# Designing a minibinder against a PaaI family thioesterase

The target is a PaaI family thioesterase from Bacteroidales.

Target sequence: MEEKEHIHYDQFAKNSGIKLVEAKNGEAIAKMEIRNMHLNGLNLVHGGALFTLADFTLGAAVNSLGGAHVTMSASIHYVKSAKEGTLIGISKQVSAGRTIATYDVEIRLEATNDLIAIVRGNSFKKS

Starting binder sequence: MITLREVLRRAFESIPKDASPAEFNARIDEAYDEAEALAAQGKLPDPPEGNPEVFMELYAKRQ

Backbone model:
Amino acid sequence: MEEKEHIHYDQFAKNSGIKLVEAKNGEAIAKMEIRNMHLNGLNLVHGGALFTLADFTLGAAVNSLGGAHVTMSASIHYVKSAKEGTLIGISKQVSAGRTIATYDVEIRLEATNDLIAIVRGNSFKKS
Amino acid sequence: MITLREVLRRAFESIPKDASPAEFNARIDEAYDEAEALAAQGKLPDPPEGNPEVFMELYAKRQ
């Protein structure tokens, strides 16, 4: 089984409505349509849903280089609330070593390009 | 004989707290290269490949 196939079996991301747009050459784009299940008690997108989209996008980016990777650490800054529409996760590689890769992921609203959140994450290559 | 934990602890001690992601990641690559070389010589009992737990613990405590 090729290492890249692991991302296709992410049931948590699937059940969250996350779809991969593309993953190649160490970068990825993913999207998530906002549904009632993503909303917190104030009817704004839950911070956990934003993080899940970012983590999925980071994993897709790093796994497109080959191998199996797990998230080692990540920090998220919530910039703007979102209520509806489609969220886009966009990766940017900061450094890809043989063991550890570091990425930024921006979460934006597709329709307006508003920045919703920024994530800095690190992954560890398991295999 | 030396453990993977000792190799990694020494590497962490040598890396400045303000190292860039690229500098940090490269120094960790060097530490794992050292561990692999020691394992090939029979001088490191722990298998370094595919076992991130020792690294993850040390990294988390450094933060």

All structures and binding effects here are model predictions, so experiments might show something different.

## Trial 1: D29→H

Would the D29→H variant outcompete the starting design for the target?

Prediction: No, plausibly it would lose by a wide margin. In the binder's second helix, D29 lies against the target loop at G97 and R98. It forms a salt bridge with R98 and hydrogen bonds to T99 and the backbone of both R98 and T99. With histidine, the complex cannot be modelled reliably. A bulkier, mostly uncharged ring probably cannot stand in for the carboxylate.

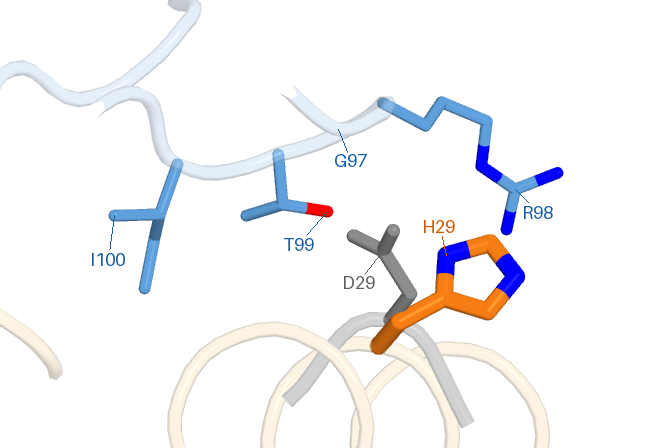
D29→H beside target G97, R98, T99 and I100, with the old side chain gray, the new one orange and target residues blue. Each close-up shows one of several predicted models, with close polar atoms joined by dashes; some don't hold up in repeat predictions, and the text doesn't count them.

## Trial 2: N25→W

How does N25→W rate: does it help, hurt, or make no difference?

Prediction: It hurts badly. N25, also in the binder's second helix, hydrogen bonds to target strand residues S95 and T102 and rests against I100. The tryptophan variant has no dependable binding pose, perhaps because the large indole does not fit here.

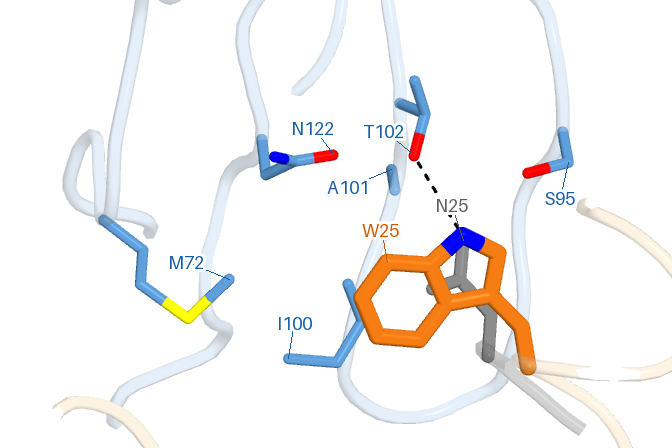
N25→W near target S95, I100 and T102.

## Trial 3: Y59→R

Is Y59→R favourable or unfavourable for binding?

Prediction: Strongly unfavourable. Y59, in the binder's third helix, leans on target M72. With arginine, the binder's placement becomes uncertain. An aromatic face suits methionine, and a flexible, charged chain is probably a poor replacement.

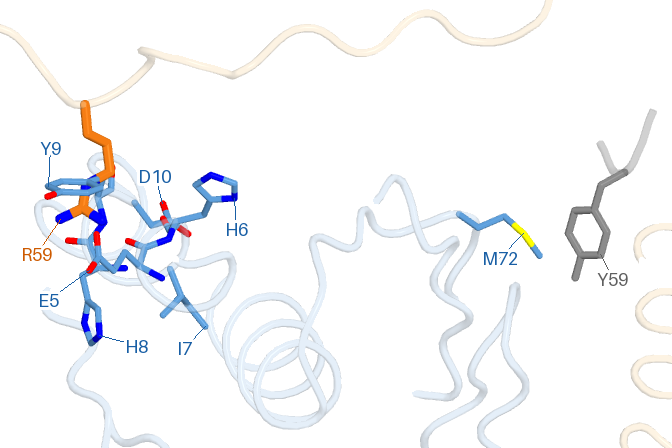
Y59→R with target M72 and E5 through D10, with the designs superimposed.

## Trial 4: G50→E and P52→E

Would G50→E with P52→E leave the binder binding any differently from the running best?

Prediction: No, essentially no differently. Binder loop residue G50 only grazes target K126, and E50 makes no lasting contact. In the third helix, E52 keeps proline's contact with target F124 and adds a salt bridge to K126. That bridge may be worth little because water competes for exposed charges. Neither substitution is kept.

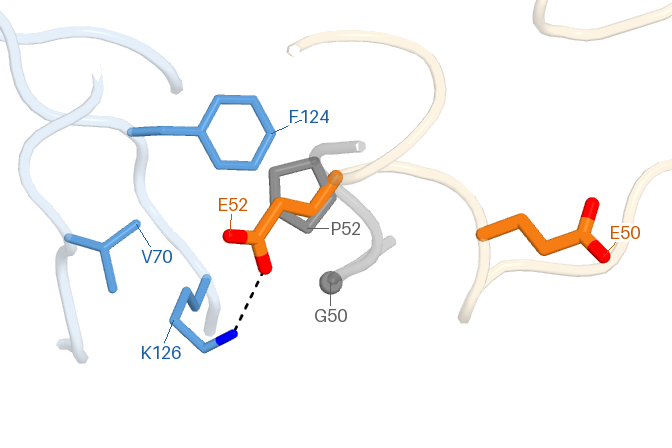
G50→E and P52→E near target V70, F124 and K126.

## Trial 5: F55→W

Does F55→W hurt the binder's binding?

Prediction: Yes, it hurts binding. F55, in the binder's third helix, sits against a hydrophobic patch formed by target M72, I100 and F124. Tryptophan touches the same residues, so the contacts alone do not explain the loss. Its larger ring may fit less comfortably.

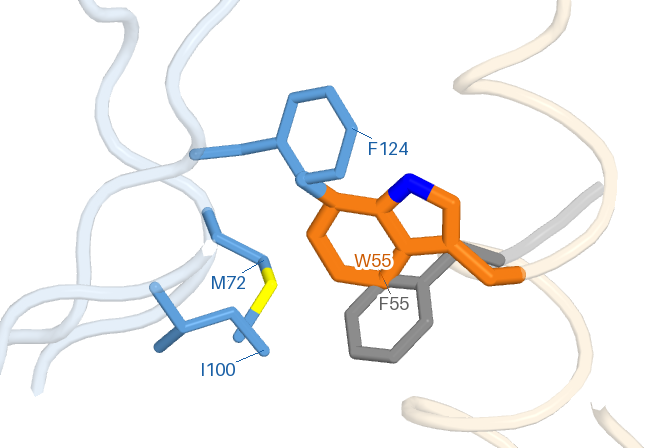
F55→W against target M72, I100 and F124.

## Trial 6: M56→F

Does the M56→F variant hold on to the target more tightly?

Prediction: Seemingly yes. M56, in the binder's third helix, touches target M72 and F124. Phenylalanine keeps both and also reaches V70. A broad, rigid ring probably covers this hydrophobic strand surface better than a flexible chain. M56→F is carried forward in the new running best.

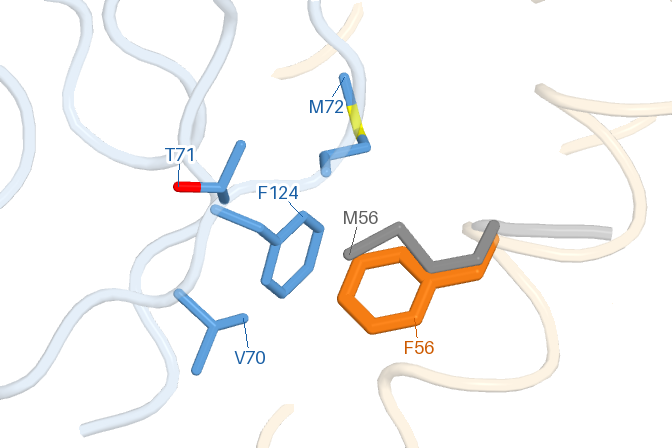
M56→F against target V70, T71, M72 and F124.

## Trial 7: N25→M

Would the N25→M variant outcompete the running best for the target?

Prediction: No, plausibly it would fall far behind. Methionine removes the amide that hydrogen bonds to target S95 and T102, and no trustworthy pose emerges. Like tryptophan, it reaches farther than asparagine and may be hard to accommodate.

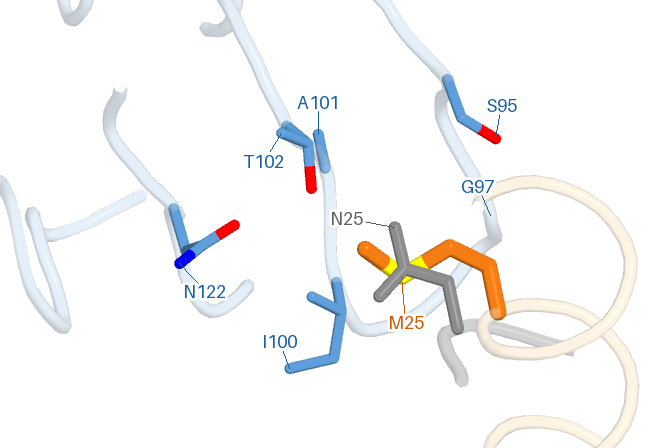
N25→M near target S95, I100 and T102.

## Trial 8: D29→L

Does D29→L help, hurt, or leave things neutral?

Prediction: It hurts severely. Leucine resembles aspartate in shape but cannot accept its hydrogen bonds from the target's R98–T99 loop, and the variant has no reliable pose. This suggests that the position needs polar chemistry as well as a suitable size.

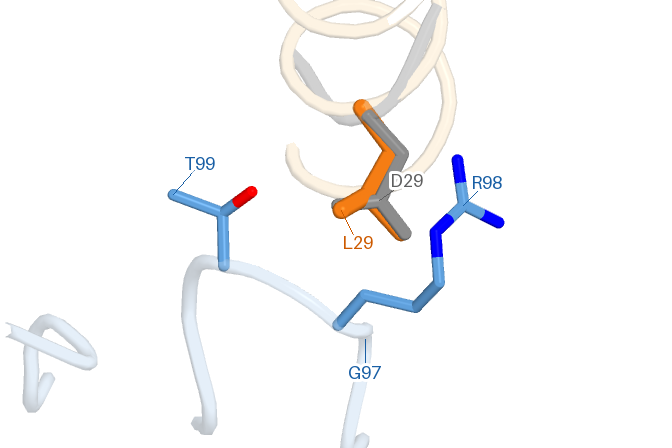
D29→L beside target G97, R98 and T99, with the designs superimposed.

## Trial 9: F24→Y

For binding, is F24→Y favourable or unfavourable?

Prediction: Very unfavourable. F24, in the binder's second helix, touches target I100. Tyrosine adds only a hydroxyl, yet the binder can no longer be placed with confidence. That polar group may crowd a nonpolar space or disturb the binder's own fold.

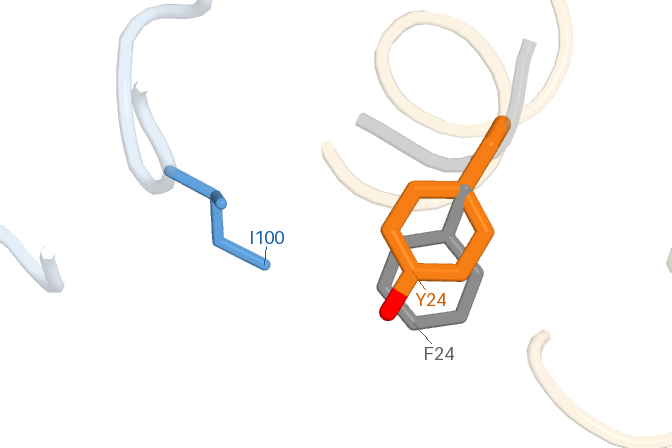
F24→Y beside target I100, with the designs superimposed.

## Trial 10: D29→W

Would D29→W leave the binder binding any differently from the running best?

Prediction: Yes, far more weakly. Tryptophan puts a bulky ring where aspartate hydrogen bonds to the target's R98–T99 loop, and no convincing complex results. Together with histidine and leucine, it points to a specific need for the small carboxylate.

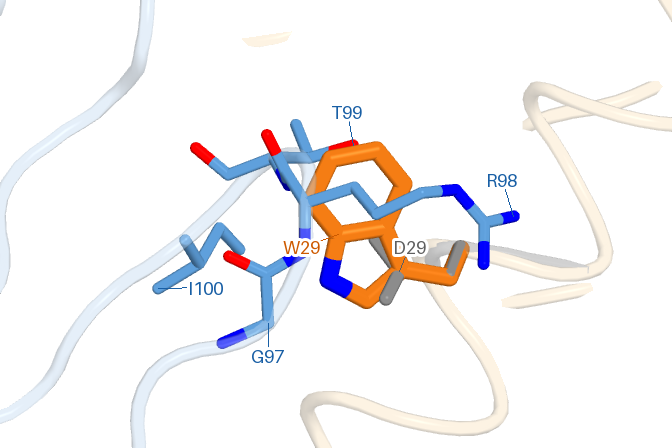
D29→W beside target G97, R98, T99 and I100, with the designs superimposed.

## Trial 11: P45→S and G50→R

Do P45→S and G50→R together hurt binding?

Prediction: No, they help. Neither binder loop position engages the target consistently beforehand, and S45 still does not. R50, however, lies against target T99, F124 and S127. It hydrogen bonds to T99 and S127, including a backbone-to-backbone bond with S127.

The predicted gain comes even though R50 nears the like-charged target R98 and binder Y32 loses contact with F124. Arginine's reach is a plausible cause, but this trial cannot separate the substitutions. Both are carried forward.

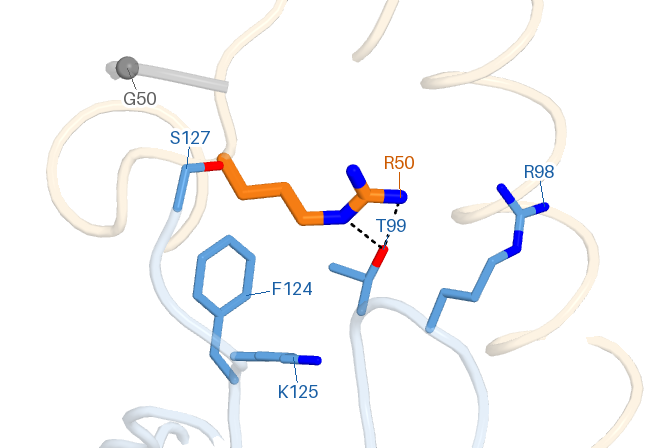
G50→R near target R98, T99, F124, K125 and S127, with the designs superimposed.

## Trial 12: F55→M and F56→L

Does the variant with F55→M and F56→L hold on to the target more tightly?

Prediction: Seemingly not; its grip loosens. M55 still touches target M72, I100 and F124. L56 keeps M72 and F124 but loses V70 and T71. Binder R50 also gives up its packing against T99 and its backbone hydrogen bonds with S127. The rings probably fill this surface better, though neither substitution can be blamed alone.

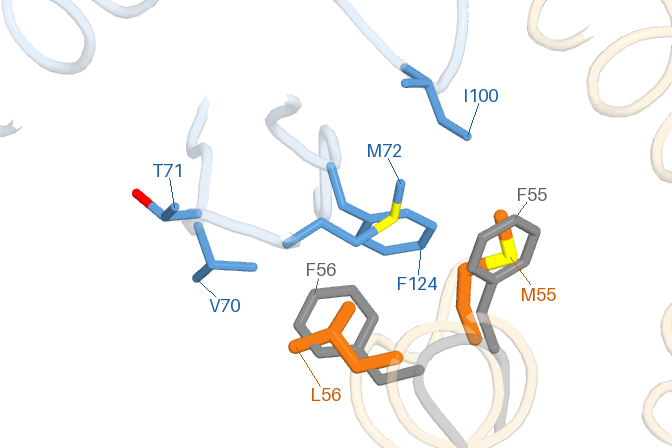
F55→M and F56→L against target V70, T71, M72, I100 and F124.

## Trial 13: A22→G and F24→I

Would the variant with A22→G and F24→I outcompete the running best?

Prediction: No, plausibly it would lose heavily. In the binder's second helix, position 22 only brushes target S95 as either alanine or glycine, while I24 loses phenylalanine's contact with I100. Glycine may destabilise the helix and isoleucine may leave a gap, but their effects cannot be separated.

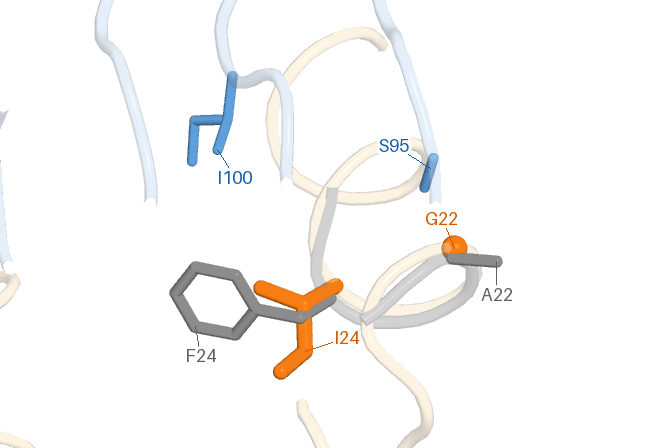
A22→G and F24→I near target S95 and I100.

## Trial 14: E13→D

How does E13→D rate: helpful, harmful, or neutral?

Prediction: Neutral. Position 13, in the binder's first helix, has no consistent target contact with either residue. Shortening the side chain while keeping its charge apparently matters little here. The running best keeps E13.

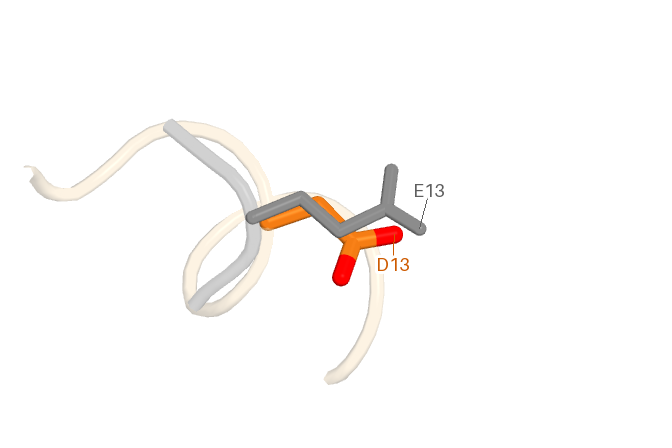
E13→D, with no target residue close enough to be drawn.

## Trial 15: N25→I

Is N25→I favourable or unfavourable for binding?

Prediction: Neither; it looks neutral. Isoleucine gives up the hydrogen bonds to target S95 and T102 but nestles against S95, A96, I100 and A101. Binder D29 gains a backbone hydrogen bond to R98 and loses a bond to T99. Binder I28 loses contact with I100, and R50 loses its backbone-to-backbone bond with S127.

Asparagine's hydrogen bonds therefore appear replaceable. Compact isoleucine may compensate through packing where the longer methionine and tryptophan cannot. The running best keeps N25.

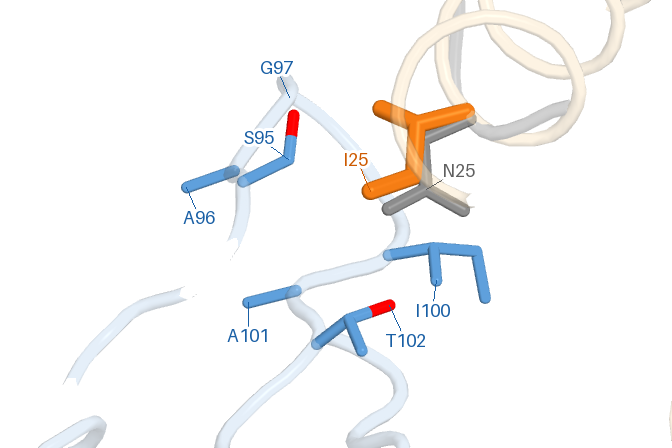
N25→I near target S95, A96, I100, A101 and T102.

## Trial 16: L58→M

Would L58→M leave the binder binding any differently from the running best?

Prediction: Yes, more strongly. Neither leucine nor methionine at this position in the binder's third helix keeps in touch with the target, so the contacts do not explain the gain. A change in the binder's internal packing is one possibility. L58→M is carried forward.

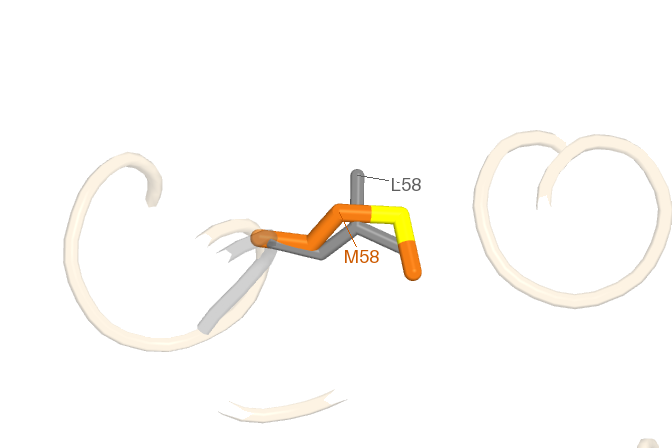
L58→M, with no target residue close enough to be drawn.

## Trial 17: Y32→R

Does Y32→R hurt the binder's binding?

Prediction: Yes, it hurts greatly. Y32, in the binder's second helix, rests against target T99. Arginine replaces that packing with a hydrogen bond, while binder R50 loses its contacts with T99 and its proximity to target R98. Another positive charge near these arginines may push R50 away, and the lost ring may matter too.

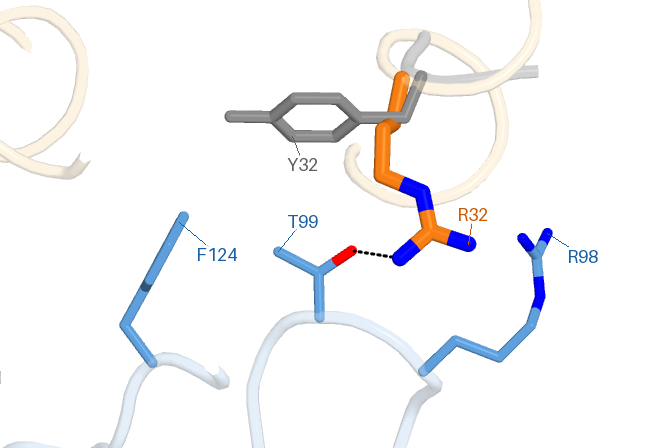
Y32→R near target R98, T99 and F124.

## Trial 18: R50→E

Does the R50→E variant hold on to the target more tightly?

Prediction: Seemingly not; its grip loosens. Glutamate removes the like-charge pairing with target R98 but keeps none of arginine's contacts with T99, F124 and S127. Binder Y32 regains F124, while P52 loses target K126 and F56 loses T71. Since S45 is unchanged, this supports a contribution from R50 itself, whose contacts appear to outweigh any repulsion.

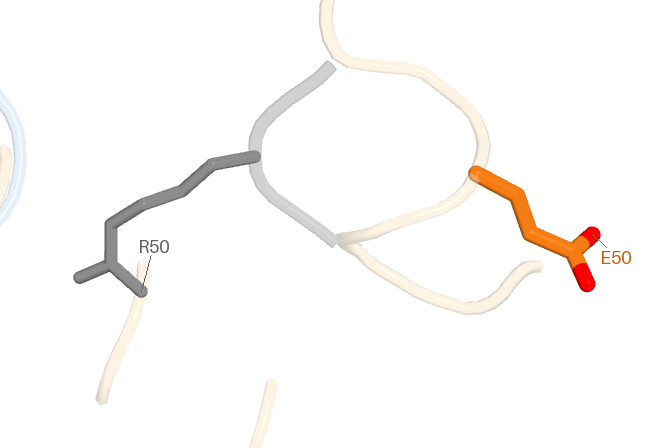
R50→E with the designs superimposed and no target residue close enough to be drawn.

## The final design

The overall best comes from trial 16 and carries P45→S, G50→R, M56→F and L58→M. It is predicted to bind far better than the starting design, with a confidently modelled interface.

Final binder sequence: MITLREVLRRAFESIPKDASPAEFNARIDEAYDEAEALAAQGKLSDPPERNPEVFFEMYAKRQ

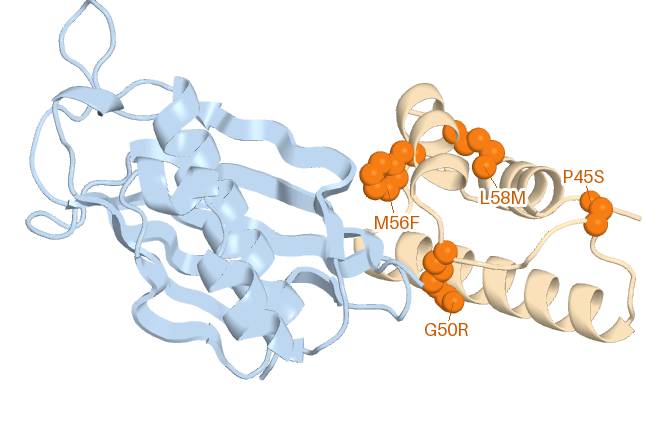
The final complex, with the target pale blue, the binder pale orange and side chains that differ from the start as orange spheres.

## What this target wants from a binder

At the target's R98–T99 loop, the predictions favour aspartate at binder position 29, tyrosine at 32 and arginine at 50, which also reaches F124 and S127. Binder D33 adds a salt bridge to R98, though it is never varied. Avoid histidine, leucine or tryptophan at 29, arginine at 32 and glutamate in place of R50.

On the hydrophobic strand surface around target M72, I100 and F124, the predictions favour aromatic side chains: phenylalanine at binder positions 24, 55 and 56, and tyrosine at 59, which in the final model also hydrogen bonds to target S73 and N122. Fit seems to matter more than bulk. Avoid tyrosine at 24, tryptophan at 55, arginine at 59 and the pairings of G22 with I24 or M55 with L56.

Near target S95 and T102, the predictions favour a compact residue at binder position 25, either asparagine or isoleucine, over methionine or tryptophan. Away from the interface they favour methionine at 58, for reasons the contacts do not reveal.